Biochemist: The target is a pentapeptide repeat-containing protein from unclassified Chloroflexota, or possibly one domain of it: MIVPYQALTEIIELHKKYLSGQEGGIKACLKGAELYGANLTGVNLAEADLQEASLKRSLLWGANLESADFKGANFKRANMEEANLKNACLEGAHLKGANLYQADLRGANLANADLEDAVFEASHYNAKTIWPEKFDPIAAGSIYDND

The starting design is a 73-residue minibinder: MTLLEKALEAIINGKDDPVDEFFKPYRERGISDNKQAEAVSAVGQIYQEQGYEEALKLLAEKIEEFEEIIAAQ

Co-folded model of the target and the binder:
């Protein structure tokens, strides 16, 4: 069942309060959530739990996903352009056809992720980024940052 | 059901395989994955806010926009 837009909006607002330390904040827990086609453009879901969530065709342009847990999440054809994925866990995630143009992947864990047809042009990675076996980030157009 | 109605049913139920098949001709004619995802998200949200008929109208508008983009290349 797709998460209702109104419920998702409330979860994001409570998470924002959590991140800022405001009273009543609740850390977002969207583990296993069905977020097909969700509009998450520019949202702050840093540190959120989205393990095994379905984010197929979702909009994540410019979202702050730093340190979020996406283990086993499905991003098929999602728009993640300019997303901040620093230190995010994407272990075993499905990124087939996902757009990560200019995304920040420094410190991200992409071990065992399916990156078929994903776009990494102008994205950023560093020495802490873990790529799937046999993936060549330079050939994919990702930029190494020594940060 | 029309092709458009079938696509809408797939969108509102999160069934990506029929959605992908519906968009394939537009993708092959240059409509980006970003524009496809924007259409899916907007239509799904309007369905929840305003119901089936308004979502169907919006989907038709998005397809018309795609045809205009294709015609302009």
């Amino acid at each position: 069942m797709i998460v209702p837009y109104q419920a998702l909006t409330e979860i994001i607002e409570l998470h924002k309060k959590y991140l800022s330390g405001q009273e009543g904040g609740i850390k977002a827990c969207l583990k296993g959530a069905e977020l097909y086609g969700a509009n998450l453009t520019g949202v702050n879901l840093a540190e959120a739990d989205l393990q095994e969530a379905s984010l197929k065709r979702s909009l994540l342009w410019g979202a702050n996903l730093e340190s979020a847990d996406f283990k086993g999440a499905n991003f098929k054809r999602a728009n993640m352009e300019e997303a901040n994925l620093k230190n995010a866990c994407l272990e075993g995630a499905h990124l087939k056809g996902a757009n990560l143009y200019q995304a920040d992947l420094r410190g991200a864990n992409l071990a065992n992720a399916d990156l078929e047809d994903a776009v990494f042009e102008a994205s950023h990675y560093n020495a802490k980024t873990i790529w799937p076996e046999k993936f060549d980030p330079i050939a994919a157009g990702s930029i190494y940052d020594n940060d | 059901m029309t092709l458009l109605e079938k696509a809408l049913e797939a969108i509102i139920n999160g069934k990506d395989d029929p959605v992908d098949e519906f968009f394939k001709p537009y993708r092959e004619r240059g409509i980006s994955d970003n524009k496809q995802a924007e259409a899916v998200s907007a239509v799904g949200q309007i369905y929840q806010e305003q119901g089936y008929e308004e979502a169907l109208k919006l989907l038709a508008e998005k397809i018309e926009e795609f045809e205009e983009i294709i015609a302009a290349q």

Where does it sit?

Structural biologist: Mostly on loops. The target offers a basic cluster of K56, R57, K76 and R77, packing surfaces at I2, P4, Y5, Y36 and L59, and polar groups at E34, N79 and E81. All structures and binding outcomes here are computed predictions, with no assay behind them.

Biochemist: The first trial is G14→A, at a binder loop glycine that grazes target I2 and Y36. What happens to binding?

Structural biologist: It probably improves. A14 rests against target I2, E34 and Y36, so its methyl group likely fills a small gap, and it may also stiffen the loop. This becomes the template, the best design so far, on which further mutations are made.

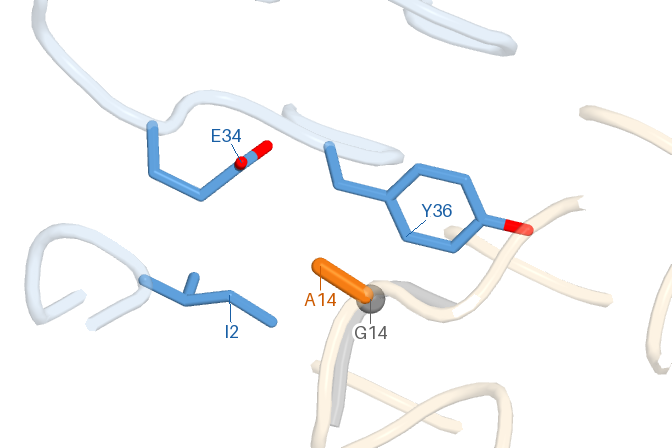
G14→A beside target I2, E34 and Y36, with the old residue in gray, the new in orange and the target's in blue. Only one of the repeated predictions is pictured each time, with dashes for its possible hydrogen bonds; a bond that most other predictions lack is treated as absent in the text.

Biochemist: Binder V19, in helix 2, leans on target R57, while I46, in helix 3, has no lasting target contact. What consequence does V19→A + I46→K have?

Structural biologist: Predicted binding becomes much weaker, and the binder cannot be placed reliably. Less support for R57 or a charge disturbing the binder's core could be responsible, but the two mutations cannot be separated. The template stays.

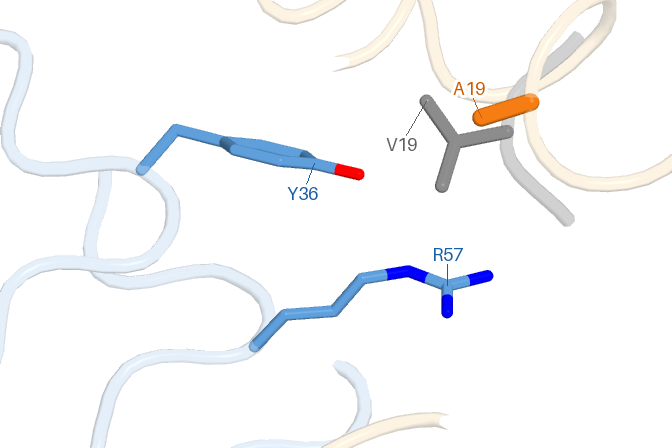
V19→A with target Y36 and R57.

Biochemist: Is F23→L + D33→T expected to increase affinity? Binder F23 only brushes target R57, and D33 forms a salt bridge with target R77.

Structural biologist: Yes, an increase is expected, and both mutations enter the template. L23 still only brushes R57, T33 trades the salt bridge for packing against R77, and binder D16 gains packing against R57. The helices may settle better against the arginines, though neither mutation can take the credit alone.

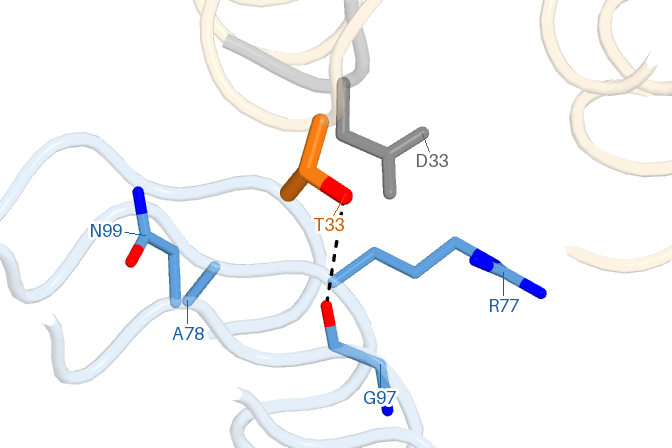
D33→T with target R77, A78, G97 and N99.

Biochemist: Binder I11, in helix 1, lies just within reach of target I2 and Y36. What is your verdict on I11→Y?

Structural biologist: Unfavourable; predicted binding drops sharply. No trustworthy arrangement of the complex emerges, so I can only suggest that the large ring fits poorly where isoleucine sits.

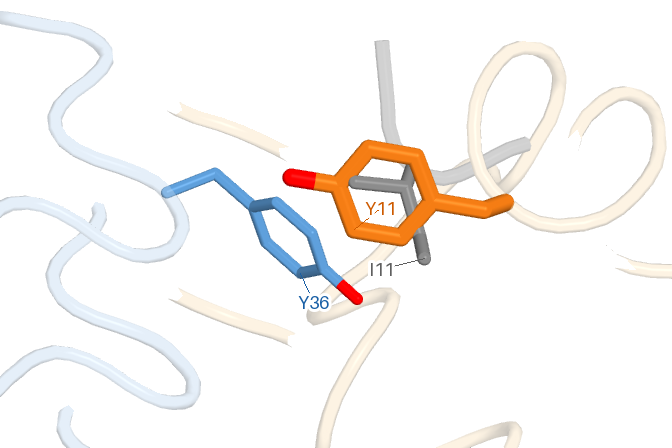
I11→Y overlaid on the template's pose, near target Y36.

Biochemist: What happens with I11→F, at that same lightly touching isoleucine?

Structural biologist: Binding probably deteriorates a great deal. F11 still just skims target I2 and Y36, while binder D16 loses its packing against target R57. Both aromatics fare badly, which suggests that the ring's bulk or shape matters more than tyrosine's hydroxyl. I11 stays.

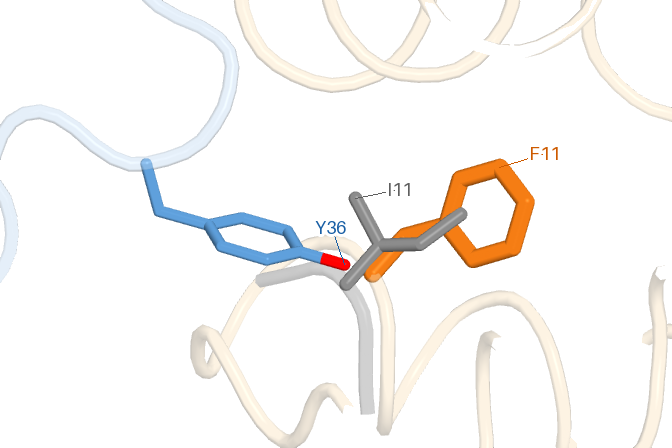
I11→F near target Y36.

Biochemist: Binder A37, in helix 3, sits against target R57. What does A37→N do to binding?

Structural biologist: Modelled binding becomes stronger, and N37 joins the template. It keeps the packing and adds hydrogen bonds to target R57 and the backbone of R77. Binder D20 now packs against R77, while binder R27 and T33 stop doing so and V19 eases off R57. The new hydrogen bonds seem to outweigh those losses.

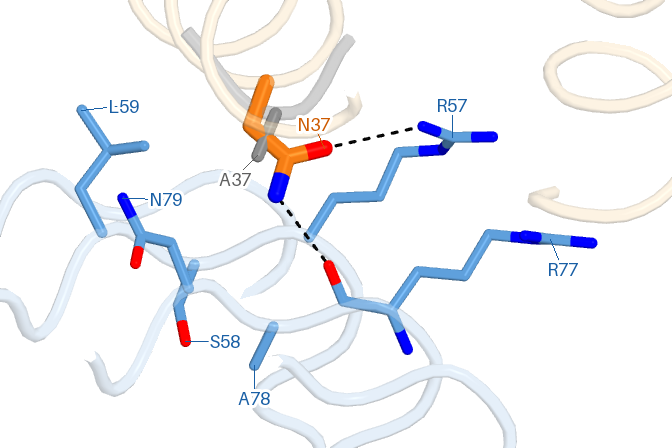
A37→N among target R57, L59, R77 and N79.

Biochemist: Binder D16, in helix 2, packs against target Y36 and R57, with a hydrogen bond to the first and a salt bridge to the second. Binder V40, in helix 3, also touches Y36. Should D16→I + V40→I raise affinity?

Structural biologist: No; a large decrease is expected, and neither is kept. I16 lies against target Y36, K56 and K76, and I40 against Y36 and R57. Losing aspartate's polar bonds in such a basic patch is a plausible cause, although I40 may contribute.

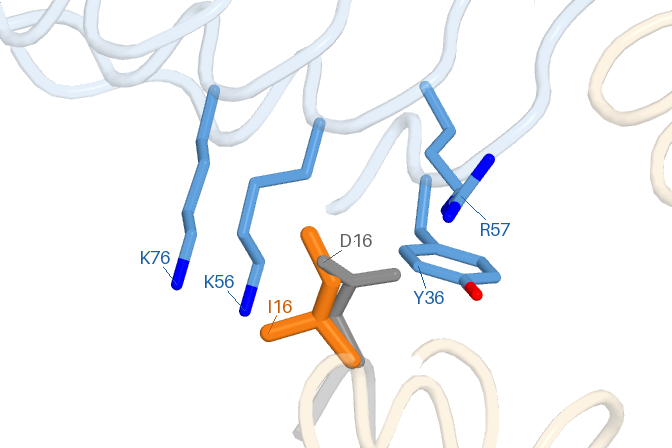
D16→I with target Y36, K56, R57 and K76.

Biochemist: How would you judge A14→I, where the binder's alanine nestles against target I2, E34 and Y36?

Structural biologist: Unfavourable; computed binding falls steeply. I14 keeps E34 and Y36 but loses I2. Binder Q48 slips off target P4, while N37 gains a hydrogen bond to the backbone of target R57. The branched side chain may be too large, shifting the binder. A14 stays.

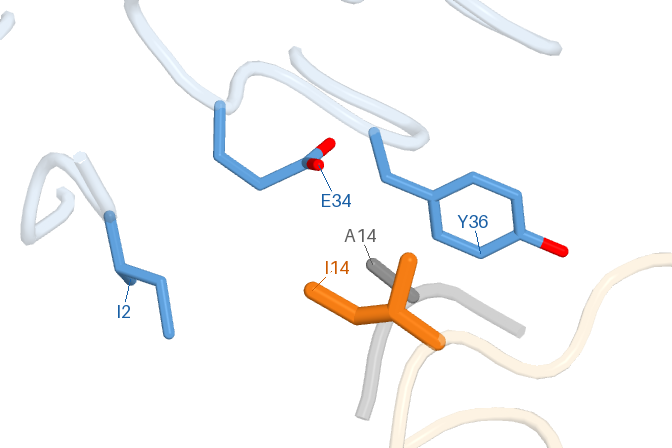
A14→I with target I2, E34 and Y36.

Biochemist: Binder R29, in helix 2, makes no persistent contact with the target. What happens with R29→K?

Structural biologist: Binding probably stays level. Lysine keeps the charge and does not engage the target either, so the interface presumably sees little difference. The template retains R29.

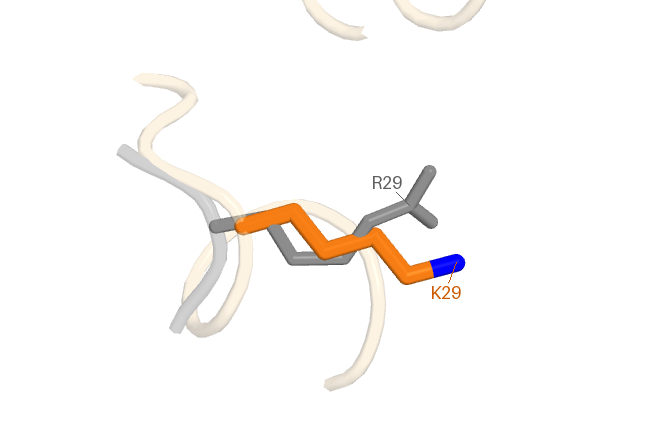
R29→K, with no target residue near enough to show.

Biochemist: Binder N37 packs against target R57 and hydrogen-bonds to it and to the R77 backbone. What follows from N37→L?

Structural biologist: Predicted binding becomes far weaker. Leucine touches target R57, L59 and N79 but makes neither hydrogen bond. Binder V19 regains R57, and V40 loses target Y36. Since leucine is roughly asparagine's size, this position appears to need polar bonding more than extra packing.

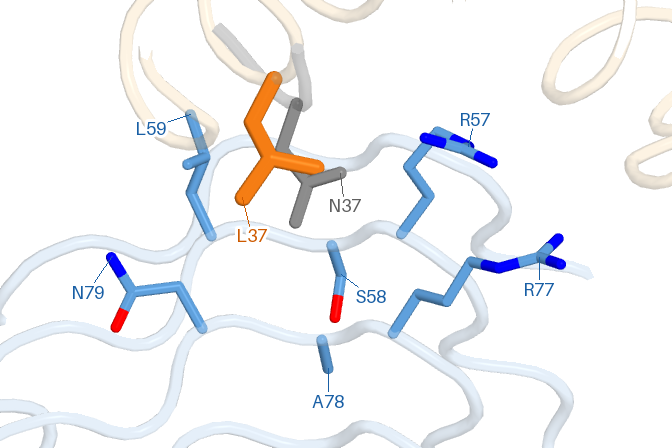
N37→L among target R57, L59, R77 and N79.

Biochemist: Would D16→Y be expected to increase affinity? It replaces only the binder aspartate bonded to target Y36 and R57.

Structural biologist: No; a large drop is expected. The ring spreads over target Y36, K56, R57, K76 and R77, without the hydrogen bond or salt bridge. Binder R27 gains packing against R77 as D20 loses it. Broad contact apparently cannot replace a well-placed negative charge, and D16 stays.

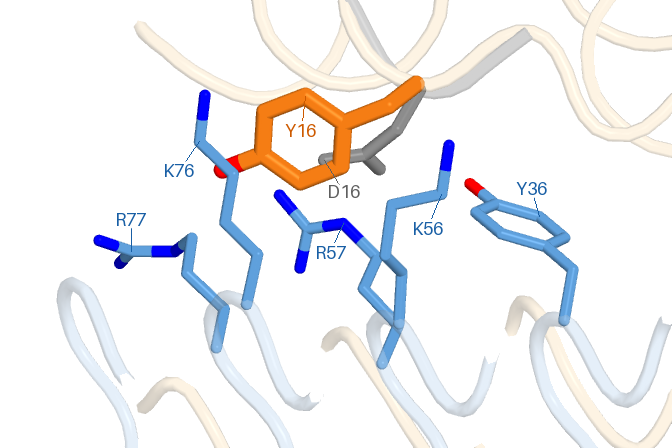
D16→Y with target Y36, K56, R57, K76 and R77.

Biochemist: What verdict goes to N37→S, at the binder asparagine linking target R57 and the R77 backbone?

Structural biologist: Unfavourable; modelled binding goes far down. Serine retains the backbone bond and the packing against R57, but loses the hydrogen bond to R57. New contacts from binder T33, N34 and S41 to target R77, N99 and G37, respectively, do not compensate. Alanine and leucine also lack that R57 bond, so it likely explains asparagine's advantage.

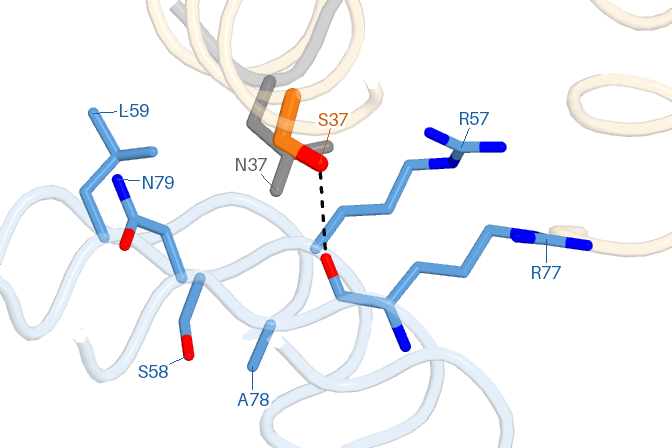
N37→S among target R57, L59, R77 and N79.

Biochemist: What happens when I11→F is made on the template that now carries N37? Binder I11 still grazes target I2 and Y36.

Structural biologist: Binding probably deteriorates. F11 gains no real contact, and binder D16 and D20 lose their packing against target R57 and R77, respectively. The ring may be nudging helix 2 out of position, and the template keeps I11.

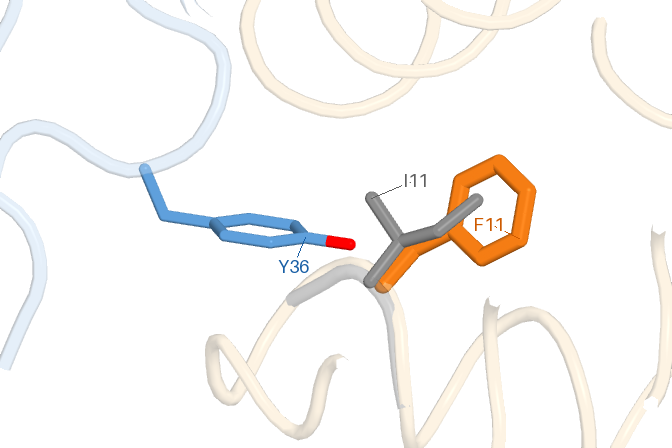
I11→F beside target Y36.

Biochemist: Binder A14 fits against target I2, E34 and Y36, whereas binder E38 hardly reaches target L59. What is the consequence of A14→E + E38→R?

Structural biologist: Computed binding becomes much weaker, so both are dropped. R38 packs against L59, and E14 keeps I2 and Y36 but brings its negative charge close to target E34. Repulsion or crowding there is plausible, though this trial does not isolate it.

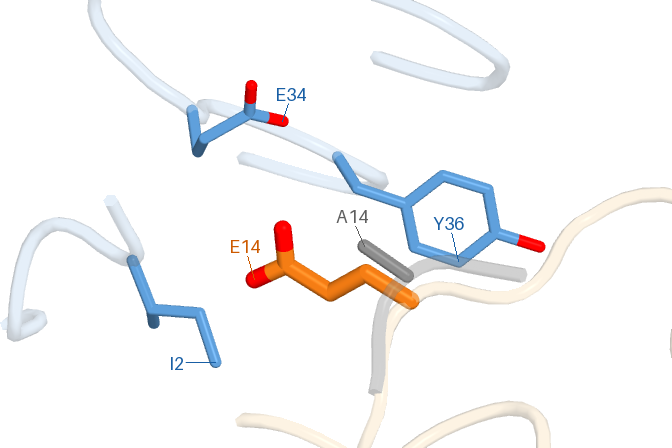
A14→E with target I2, E34 and Y36.

Biochemist: Binder Q48, in helix 3, rests on target P4 and hydrogen-bonds to the backbone of Y5. Is Q48→R expected to raise affinity?

Structural biologist: No; a decrease is expected. Arginine finds no stable partner, and binder A14 loses touch with target I2. Glutamine's amide may help hold the target's N-terminal stretch against the binder, and it stays in the template.

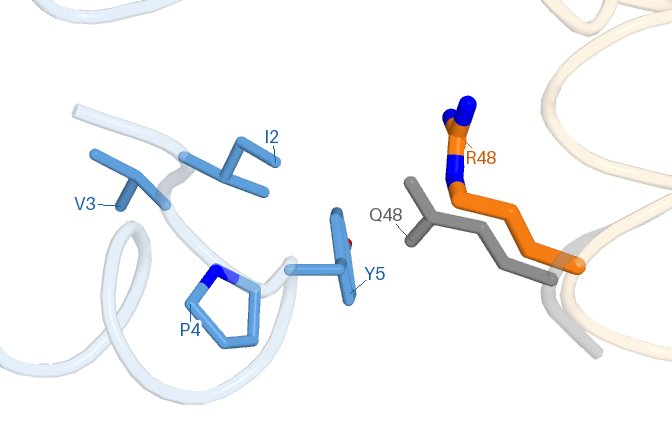
Q48→R with target I2, V3, P4 and Y5.

Biochemist: How do you rate E38→S, given that binder glutamate's marginal contact with target L59?

Structural biologist: Neutral; predicted binding is flat. Serine is just as marginal against L59, and binder D20 loses packing against target R77 at no evident cost. Glutamate seems to contribute little here, and the template is unchanged.

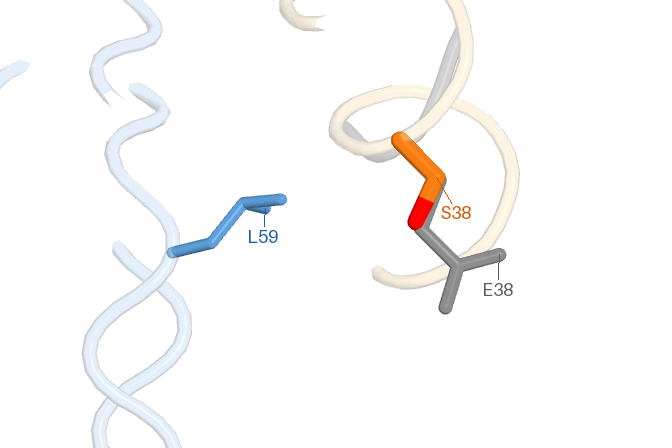
E38→S near target L59.

Biochemist: What happens with Q48→K, replacing the binder glutamine that holds target P4 and the Y5 backbone?

Structural biologist: Binding probably worsens. Lysine merely brushes Y5, and binder A14 again loses target I2. Neither long, positive side chain reproduces the backbone hydrogen bond or the packing against P4, which likely accounts for both results. Q48 remains.

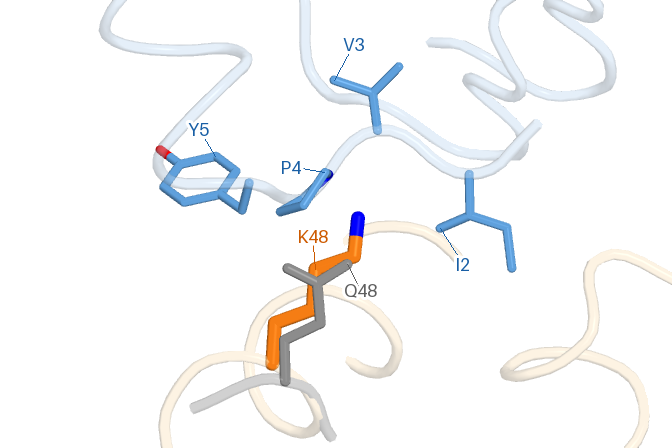
Q48→K with target I2, V3, P4 and Y5.

Biochemist: Binder N34, in helix 3, hydrogen-bonds to target N79 and E81, and binder D16 still holds target Y36 and R57. What consequence does D16→W + N34→Q have?

Structural biologist: Predicted binding becomes much weaker, with no dependable placement from which to read contacts. Every replacement of D16 accompanies a large loss, so removing its charge is a likely cause, though Q34 may share the blame. Neither mutation is kept.

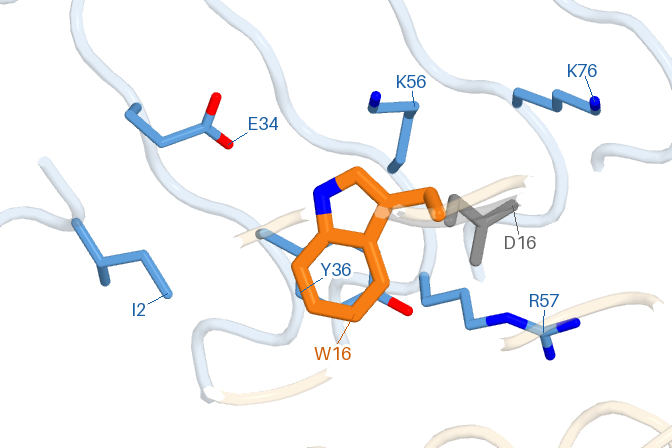
D16→W overlaid on the template's pose, with target Y36, K56, R57 and K76.

Biochemist: Is N34→E expected to increase affinity, at that same binder asparagine bonded to target N79 and E81?

Structural biologist: No; essentially no change is expected, and the template keeps N34. Glutamate loses both bonds and sits near the like charge of target E81, so the contacts do not explain this tolerance.

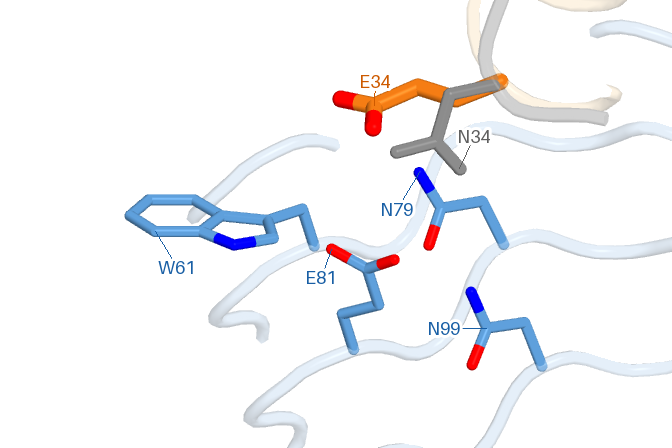
N34→E with target W61, N79, E81 and N99.

Biochemist: Which design comes out best overall?

Structural biologist: The template carrying G14→A + F23→L + D33→T + A37→N. It is predicted to bind far better than the start, and its interface is modelled with confidence. Its sequence is: MTLLEKALEAIINAKDDPVDEFLKPYRERGISTNKQNEAVSAVGQIYQEQGYEEALKLLAEKIEEFEEIIAAQ

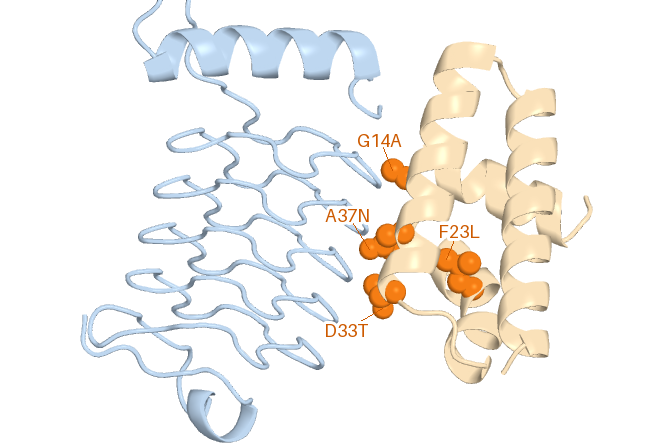
The final complex, with the target in pale blue, the binder in pale orange and the side chains that differ from the start as orange spheres.

Biochemist: So what does this target want from a binder?

Structural biologist: The predictions favour acidic and polar side chains facing its basic cluster. Binder D16 pairs with target R57 and hydrogen-bonds to Y36, while binder N37 links R57 to the R77 backbone. Binder D17 and D20 add salt bridges, and S41 and Q45 rest on target L59 and Y5, though no trial tests those four.

The predictions also favour a small alanine at binder position 14, against target I2, E34 and Y36, and glutamine at 48, against target P4 and the Y5 backbone. Binder L23 and T33 are supported only as a pair, while positions 29, 34 and 38 each tolerate a substitution. In the binder, the predictions argue against aromatics at 11, larger side chains at 14, hydrophobic or aromatic residues at 16, leucine or serine at 37, positive charges at 48, and the combination V19→A + I46→K.